The surface at stake on the target, an AAA+ ATPase domain-containing protein, is built mostly from two helices joined by a short loop. Oily side chains lie along it, with acidic and basic ones set among them. A 69-residue minibinder has to cover this patch with helices of its own.

Target sequence: MTRSIYIISGPAGVGKSTTSRKLVEHLDRSSYISGDDISHLPVNGRGKPWICQETHKLTWINILSLVKNLIEFNYDVVIDYVTFPTEANWLASELESINVRIIYVVFMVDDETIIRRDQLRDPTIQMGARSVILLNEFKEALKDERHILNTQAYSVDQIDEVIEEILNNNRFLIS

Starting binder sequence: NLARDYEILKGVYEEYKKGGISLEEAANLLRKNFPVFDEFTPKQQKVLAESIFKLIPEFGVEEMVNFLN

Backbone model:
Amino acid sequence: MTRSIYIISGPAGVGKSTTSRKLVEHLDRSSYISGDDISHLPVNGRGKPWICQETHKLTWINILSLVKNLIEFNYDVVIDYVTFPTEANWLASELESINVRIIYVVFMVDDETIIRRDQLRDPTIQMGARSVILLNEFKEALKDERHILNTQAYSVDQIDEVIEEILNNNRFLIS
Amino acid sequence: NLARDYEILKGVYEEYKKGGISLEEAANLLRKNFPVFDEFTPKQQKVLAESIFKLIPEFGVEEMVNFLN
Repeated sequence: MTRSIYIISGPAGVGKSTTSRKLVEHLDRSSYISGDDISHLPVNGRGKPWICQETHKLTWINILSLVKNLIEFNYDVVIDYVTFPTEANWLASELESINVRIIYVVFMVDDETIIRRDQLRDPTIQMGARSVILLNEFKEALKDERHILNTQAYSVDQIDEVIEEILNNNRFLIS
Repeated sequence: NLARDYEILKGVYEEYKKGGISLEEAANLLRKNFPVFDEFTPKQQKVLAESIFKLIPEFGVEEMVNFLN
């Protein structure tokens, strides 16, 4: 029975966590990994993952270990984390010997929407100018747009349509 | 000073829009006034400046000053 790993990525404020939690609910036998939560397992001595290579590497090694365990116990896995093609392809290469499907989806919206949504977040988690930089980093990394799911036009009432697209559209498979 | 920040962003935007300065020159001028630019590499500073300029017609100069501060 082939299990699936869903990597739900994109800039902050695009609905990754909301969609990821709903996706987990739609799957028959499923698990949820918050990459942000995994990145906070170190307490003292922790660097920021977008700056500190050690924290970034440790986070992904821990995610990989959890994924292997969950797949072994016959769970689908939803990974909710800022993930670029480099990390997604690395994960796929580490799992090459395991018969799994890997679905990589990057939620995208326009610059105006990113700024407005960031301004509505709790001030302690607002990214400010970094939100624009992160959006551009995704645009540059995903030029062919194969893995992009534009969520600009979807309302919160349409989350089931987003989930159906993730489940059924083969363009999101890493090949 | 908000009034000074407004005049600087507006002036740099207008010079860039009419081709009087390059994106690199515009980013450098903005960095001198808006410390947030120092958090980023020179390439990222140009990306930030360009994004701000694209958004001024929609948000207005004052709102983009607030975003940078």

On the target, the first helix offers D111, E112, I115, R116 and Q119. The loop brings G128, and the second helix offers A129, R130, V132, I133, N136, E137 and E140. Every structure and every binding outcome below is a computer's prediction; nothing here was measured at the bench. The starting design has no placement on the target that the modelling can trust, so its contacts are unknown.

## Design 1: F53->L/F59->M

F53->L/F59->M is predicted to improve affinity for the target by a large margin, and both changes are carried forward. Both positions are in the binder's helix 4. There is now a credible placement, in which M59 lies against the target's E112, I115 and R116, while L53 has no steady contact. Methionine is flexible and oily, which probably suits I115, but the share of each change is unknown.

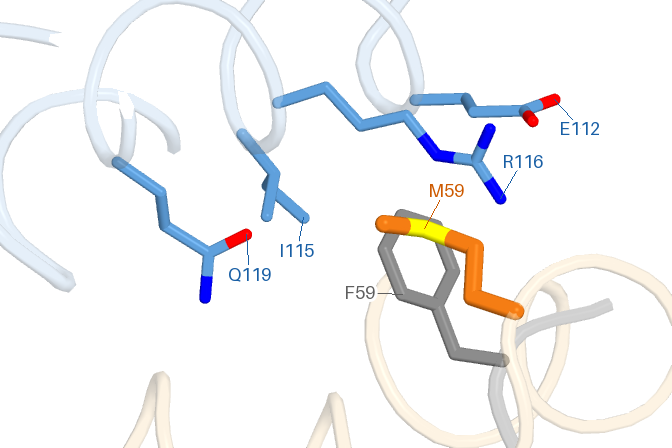
Close-up of F59->M, old side chain gray and new one orange, with the target's E112, I115, R116 and Q119 in blue. The close-ups each come from a single predicted structure, whose polar contacts are dashed; some don't hold up in repeat predictions, and the text doesn't count them.

## Design 2: F40->I/L55->M

The F40->I/L55->M design is likely to bind the target far less avidly than the best design so far, which stays as it was. There, F40, in a loop, rests on the target's A129, R130 and I133, and L55, in helix 4, covers D111 and E112. With both changed, the placement is no longer reliable. Isoleucine lacks phenylalanine's broad ring, which may matter at 40; the part played by L55->M is unclear.

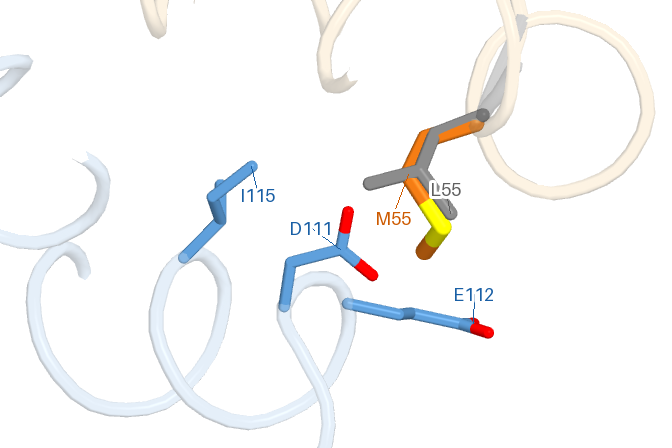
Close-up of L55->M, laid onto the earlier design's pose, with the target's D111, E112 and I115.

## Design 3: V47->A/M64->I

For binding to the target, V47->A/M64->I is predicted to be very harmful, so neither change is kept. V47, in helix 4, touches the target's I133 and N136; A47 only grazes N136. M64, in helix 5, sits on I115, a contact I64 does not hold. The binder's K54 also loses its salt bridge with D111. Both new side chains are probably too short to fill the space left to them.

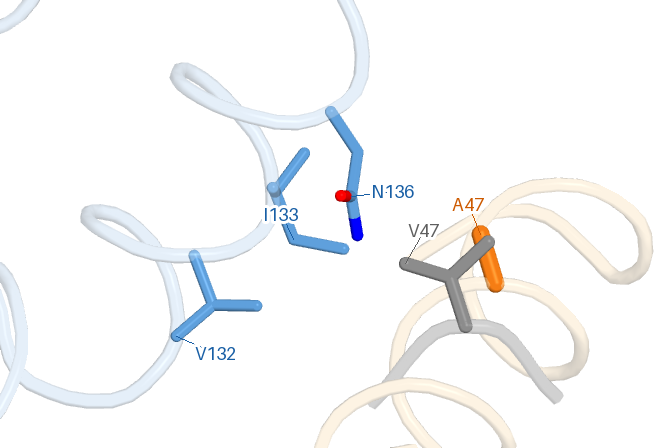
Close-up of V47->A, with the target's V132, I133 and N136.

## Design 4: F40->V/V47->W

The F40->V/V47->W design is predicted to associate with the target far less readily than the best design so far, which is retained. F40 covers A129, R130 and I133 on the target, and V47 meets I133 and N136. After the changes no trustworthy placement remains, so the new contacts can't be read. One change shrinks a large side chain and the other enlarges a small one; either could upset the fit.

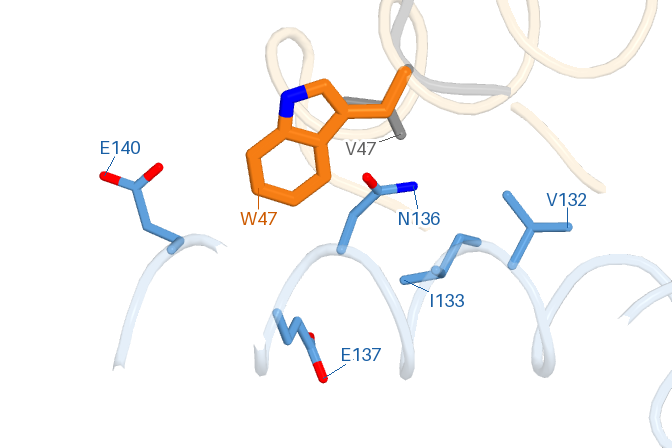
Close-up of V47->W, with the target's V132, I133, N136, E137 and E140.

## Design 5: L48->R/E63->S

Versus the best design so far, the L48->R/E63->S design is probably much the weaker binder, and it is dropped. L48, in helix 4, nestles against the target's A129 and V132, while E63, in helix 5, forms a salt bridge with R116. The changed design has no dependable placement. A charged arginine is likely a poor replacement for leucine beside two oily residues, though E63->S may contribute.

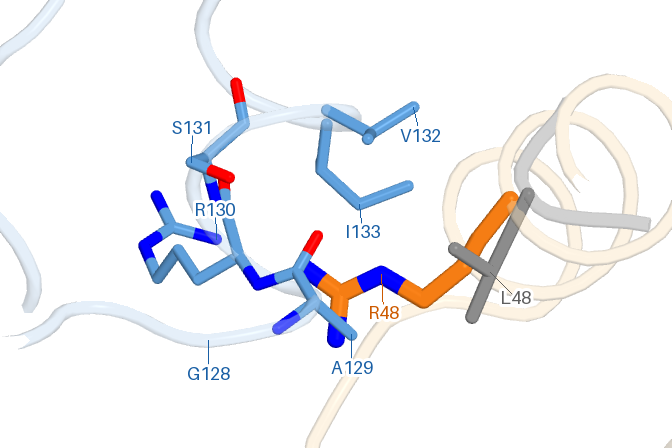
Close-up of L48->R, laid onto the earlier design's pose, with the target's G128, A129, R130, S131, V132 and I133.

## Design 6: Q44->R/L48->F

Q44->R/L48->F is predicted to weaken affinity for the target severely, and the best design so far stands. Q44, in helix 4, rests on the target's I133. R44 instead forms a salt bridge with D111 and a hydrogen bond to N136, but comes close to K139, which is also positive. F48 keeps V132 and loses A129. The whole binder shifts: F40 gives up A129 and R130 for V132, V47 leaves I133, and V36 and E39 move onto I133. The bulkier ring at 48 may help force this shift.

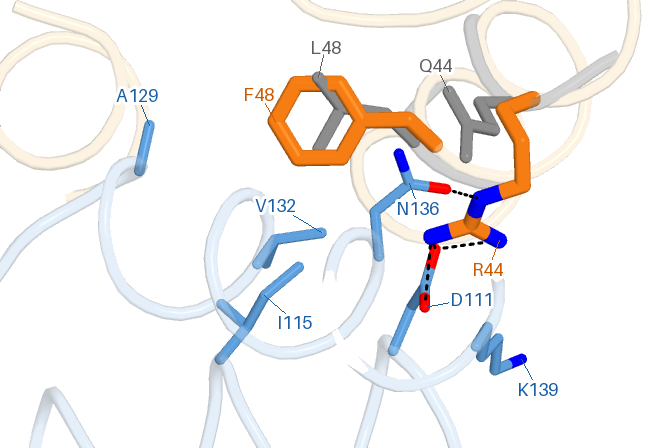
Close-up of Q44->R/L48->F, with the old binder laid onto the new pose and the target's D111, I115, A129, V132, N136 and K139.

## Design 7: L48->F/E63->K

The L48->F/E63->K design is likely to bind the target less avidly than the best design so far, which is unchanged. F48 touches the target's I115 and V132 rather than A129 and V132. K63 loses the salt bridge with R116 and only brushes Q119. The binder again shifts, with F40 trading A129 and R130 for V132 and N136, Q44 leaving I133 and E39 reaching it. Phenylalanine is probably too large for the space leucine fills.

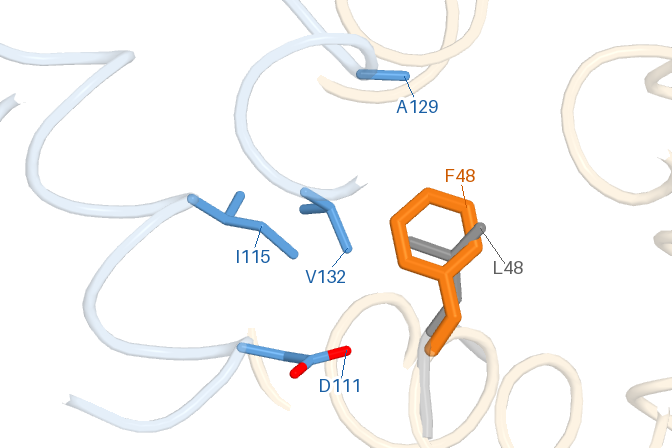
Close-up of L48->F, with the old binder laid onto the new pose and the target's D111, I115, A129 and V132.

## Design 8: Y6->E/N28->K

For binding to the target, Y6->E/N28->K is predicted to be beneficial, and both changes are carried forward. Position 6 is in helix 1 and position 28 in helix 2, and neither touches the target steadily before or after. The one contact noted as changing is a loss, M64 from I115. The contacts therefore don't explain the gain.

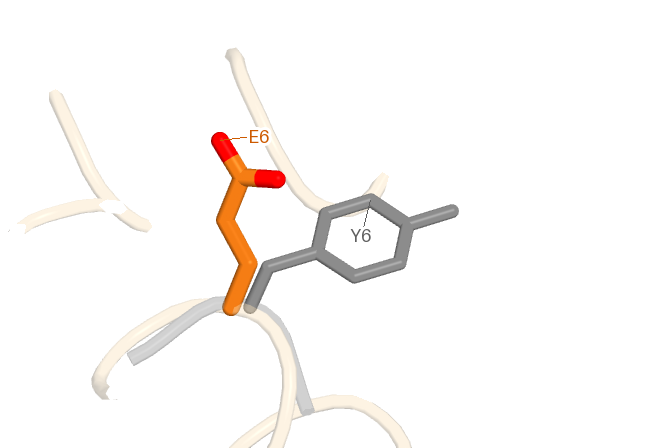
Close-up of Y6->E, with no target residue near enough to be drawn.

## Design 9: F40->I/E63->H

The F40->I/E63->H design is predicted to associate with the target far less readily than the best design so far, which is kept. I40 holds I133 on the target but loses A129 and R130. H63 gives up its partner R116 for Q119, with both packing and a hydrogen bond. M59 also leaves E112. The smaller, ringless side chain at 40 probably covers too little surface.

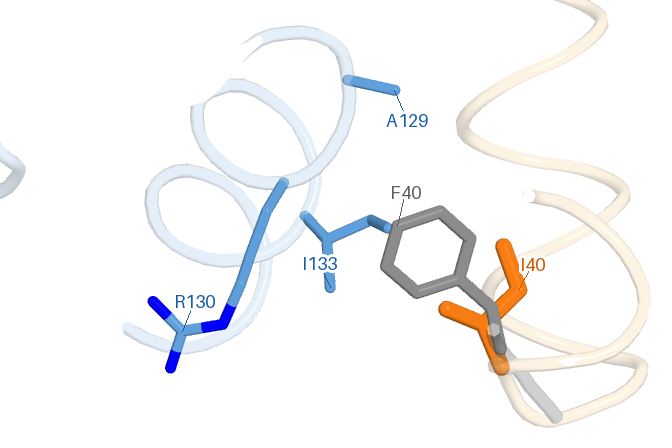
Close-up of F40->I, with the target's A129, R130 and I133.

## Design 10: S51->N/E58->K

Versus the best design so far, the S51->N/E58->K design is probably the weaker binder, and neither change is kept. Both positions are in helix 4. S51 makes a hydrogen bond to the target's D111; N51 merely lies against D111 and V132. E58 sits near E112, which is also negative, yet K58 only skims E112 and R116. The lost hydrogen bond may cost more than the relieved repulsion returns.

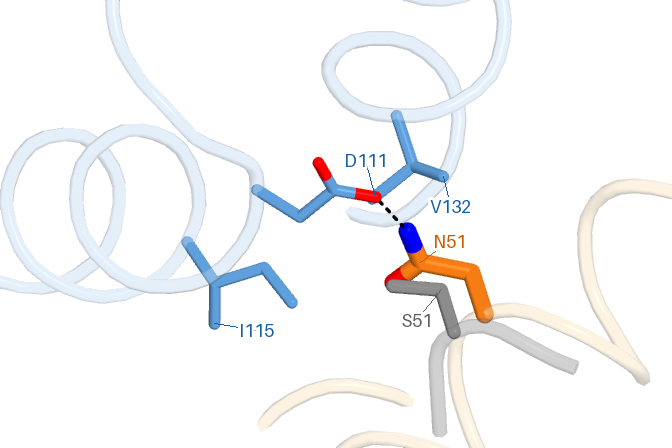
Close-up of S51->N, with the target's D111, I115 and V132.

## Design 11: F40->H/V47->M

F40->H/V47->M is predicted to weaken affinity for the target severely, so the best design so far remains. H40 keeps R130 and I133 on the target but loses A129. M47 keeps N136 and adds E137. There are gains elsewhere too: L48 reaches I133, S51 bonds to N136 and M64 returns to I115. More contacts do not mean a better prediction here; histidine, more polar than phenylalanine, may suit this oily spot less well.

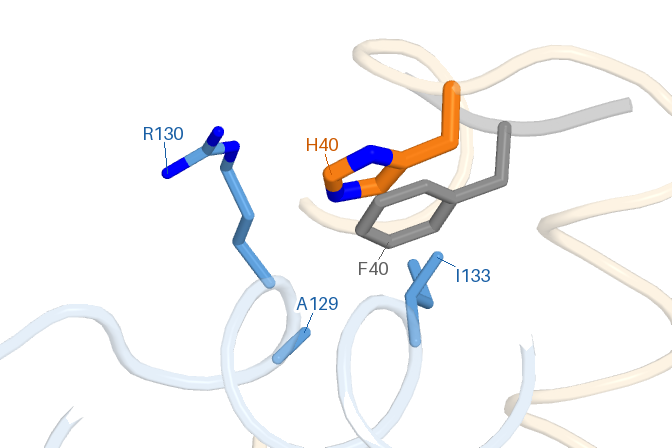
Close-up of F40->H, with the target's A129, R130 and I133.

## Design 12: E63->Q/F67->M

The E63->Q/F67->M design is likely to bind the target more avidly than the best design so far, and both changes are carried forward. Q63 trades the salt bridge with the target's R116 for hydrogen bonds to Q119, one from its backbone and one from its side chain. F67, in helix 5, covers I115, Q119, G128, A129 and V132; M67 keeps I115, G128 and A129 and adds a backbone-to-backbone hydrogen bond with A129. M64 regains I115. The new hydrogen bonds may offset the lost salt bridge, but the two changes can't be separated.

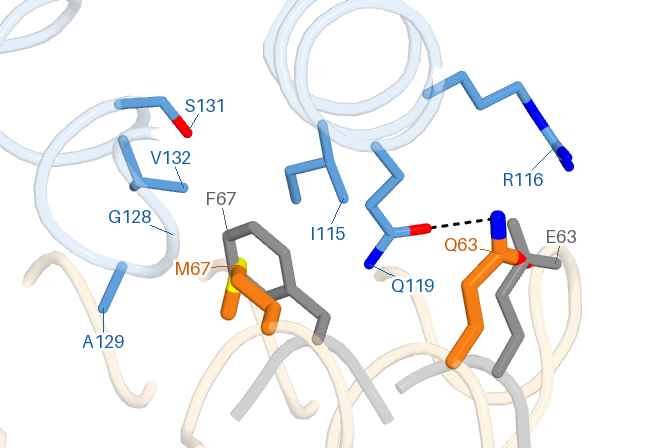
Close-up of E63->Q/F67->M, with the target's I115, R116, Q119, G128, A129, S131 and V132.

## Design 13: F40->M/L48->F

For binding to the target, F40->M/L48->F is predicted to be very harmful, and the best design so far stays. F40 rests on A129, R130 and I133 of the target, and L48 on A129 and V132. Neither M40 nor F48 can be placed with any confidence. Both changes alter side-chain size and shape next to A129, which may disturb the fit there.

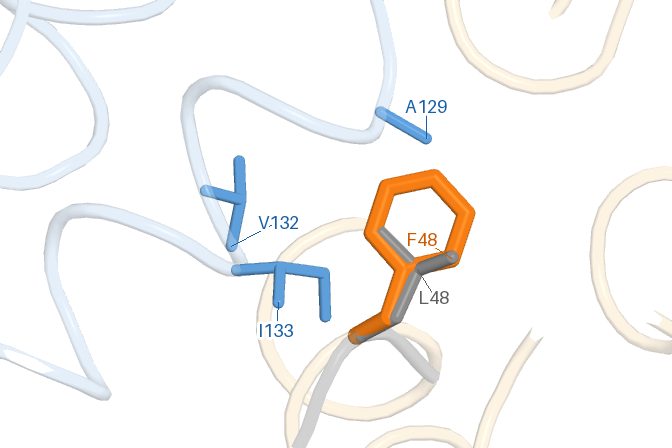
Close-up of L48->F, with the target's A129, V132 and I133.

## Design 14: V47->L/L48->V

The V47->L/L48->V design is predicted to associate with the target far less readily than the best design so far, which is unchanged. L47 still touches the target's N136. V48 keeps A129 but swaps V132 for I133, and S51 moves onto V132. Elsewhere, V36 loses A129, F40 loses R130 and Q44 loses its hydrogen bond to E137. All the side chains swapped are oily, so size and shape are the likelier problem.

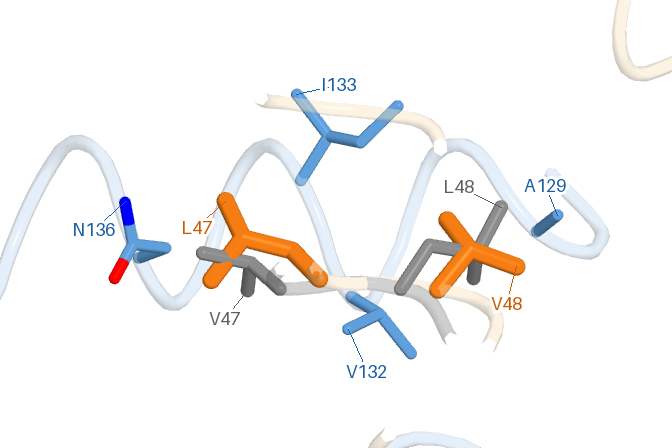
Close-up of V47->L/L48->V, with the target's A129, V132, I133 and N136.

## Design 15: V47->K/L48->F

Versus the best design so far, the V47->K/L48->F design is probably much the weaker binder, and it is set aside. V47 meets the target's N136, and L48 meets A129 and V132. Once changed, the binder has no firm predicted position. K47 brings length and charge where a compact oily side chain sat, and F48 adds bulk; either may be at fault.

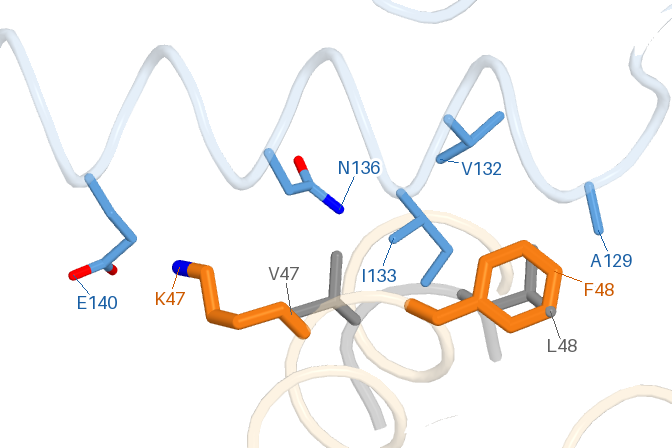
Close-up of V47->K/L48->F, with the target's A129, V132, I133, N136 and E140.

## Design 16: E39->Q/L55->A

E39->Q/L55->A is predicted to weaken affinity for the target severely, so neither change is kept. E39, in helix 3, has no steady contact with the target, whereas L55 lies on D111 and E112. The changed design can't be placed reliably. Alanine is much smaller than leucine and probably leaves that area poorly covered, though E39->Q can't be ruled out as a cause.

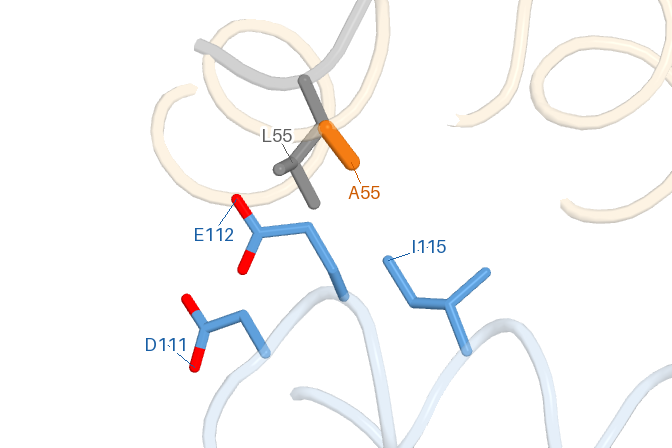
Close-up of L55->A, with the target's D111, E112 and I115.

## Design 17: L55->N/N66->Q

The L55->N/N66->Q design is likely to bind the target about as well as the best design so far, which is left as it was. N55 keeps its touch on the target's E112 and makes a hydrogen bond to D111. Q66, in helix 5, settles on Q119, which N66 only grazes. Asparagine's polarity suits an acidic neighbor, which may make up for leucine's lost oily surface.

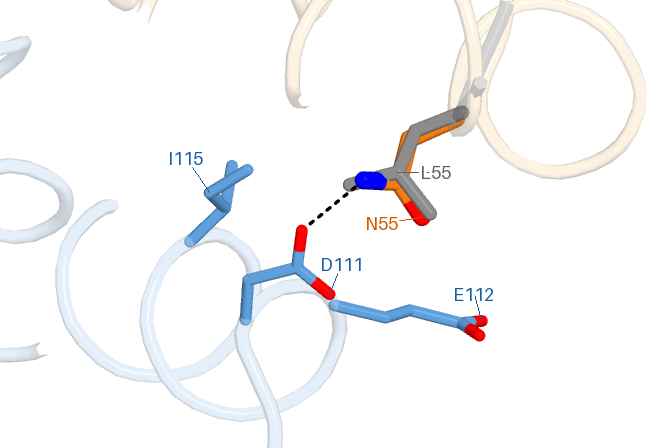
Close-up of L55->N, with the target's D111, E112 and I115.

## The overall best design

The best design overall is the one reached with E63->Q/F67->M, which also carries F53->L, F59->M, Y6->E and N28->K. It is predicted to bind far better than the starting design, and its placement is a confident one.

Final binder sequence: NLARDEEILKGVYEEYKKGGISLEEAAKLLRKNFPVFDEFTPKQQKVLAESILKLIPEMGVEQMVNMLN

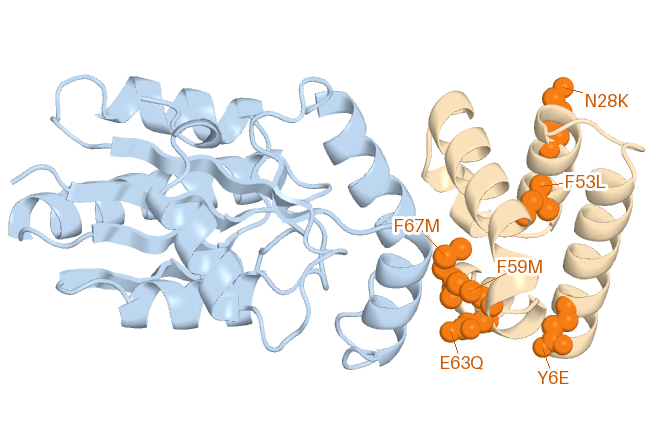
The whole final complex, target in pale blue and binder in pale orange, with the side chains that differ from the start shown as orange spheres.

## What this target wants from a binder

The predictions favor an oily center. F40 covers A129, R130 and I133 on the target, and L48 covers A129 and V132. Every replacement tried at 40 (I, V, H, M) or 48 (R, F, V) comes out worse, though always alongside another change. The safest reading is to keep a broad aromatic at 40 and leucine at 48. V47, against N136, looks just as restricted: smaller, larger and charged substitutes all fare far worse, again in company.

Methionine serves well at 59, 64 and 67, around I115. Near the target's acidic residues, the favored partners are positive or able to hydrogen bond: K43 with E140, K54 with D111, S51 with D111 and Q44 with E137. Position 55 tolerates leucine or asparagine, but M and A appear in much weaker designs. At 63, glutamine bonding to Q119 can stand in for a salt bridge with R116.

What to avoid is charge or extra bulk at 47 and 48, and a smaller or more polar side chain at 40. E58 still sits near the like-charged E112, but the one design with lysine there, which also changed S51, is predicted to be weaker. Finally, the gain with Y6->E/N28->K, away from the interface, is a reminder that contacts alone don't account for every prediction.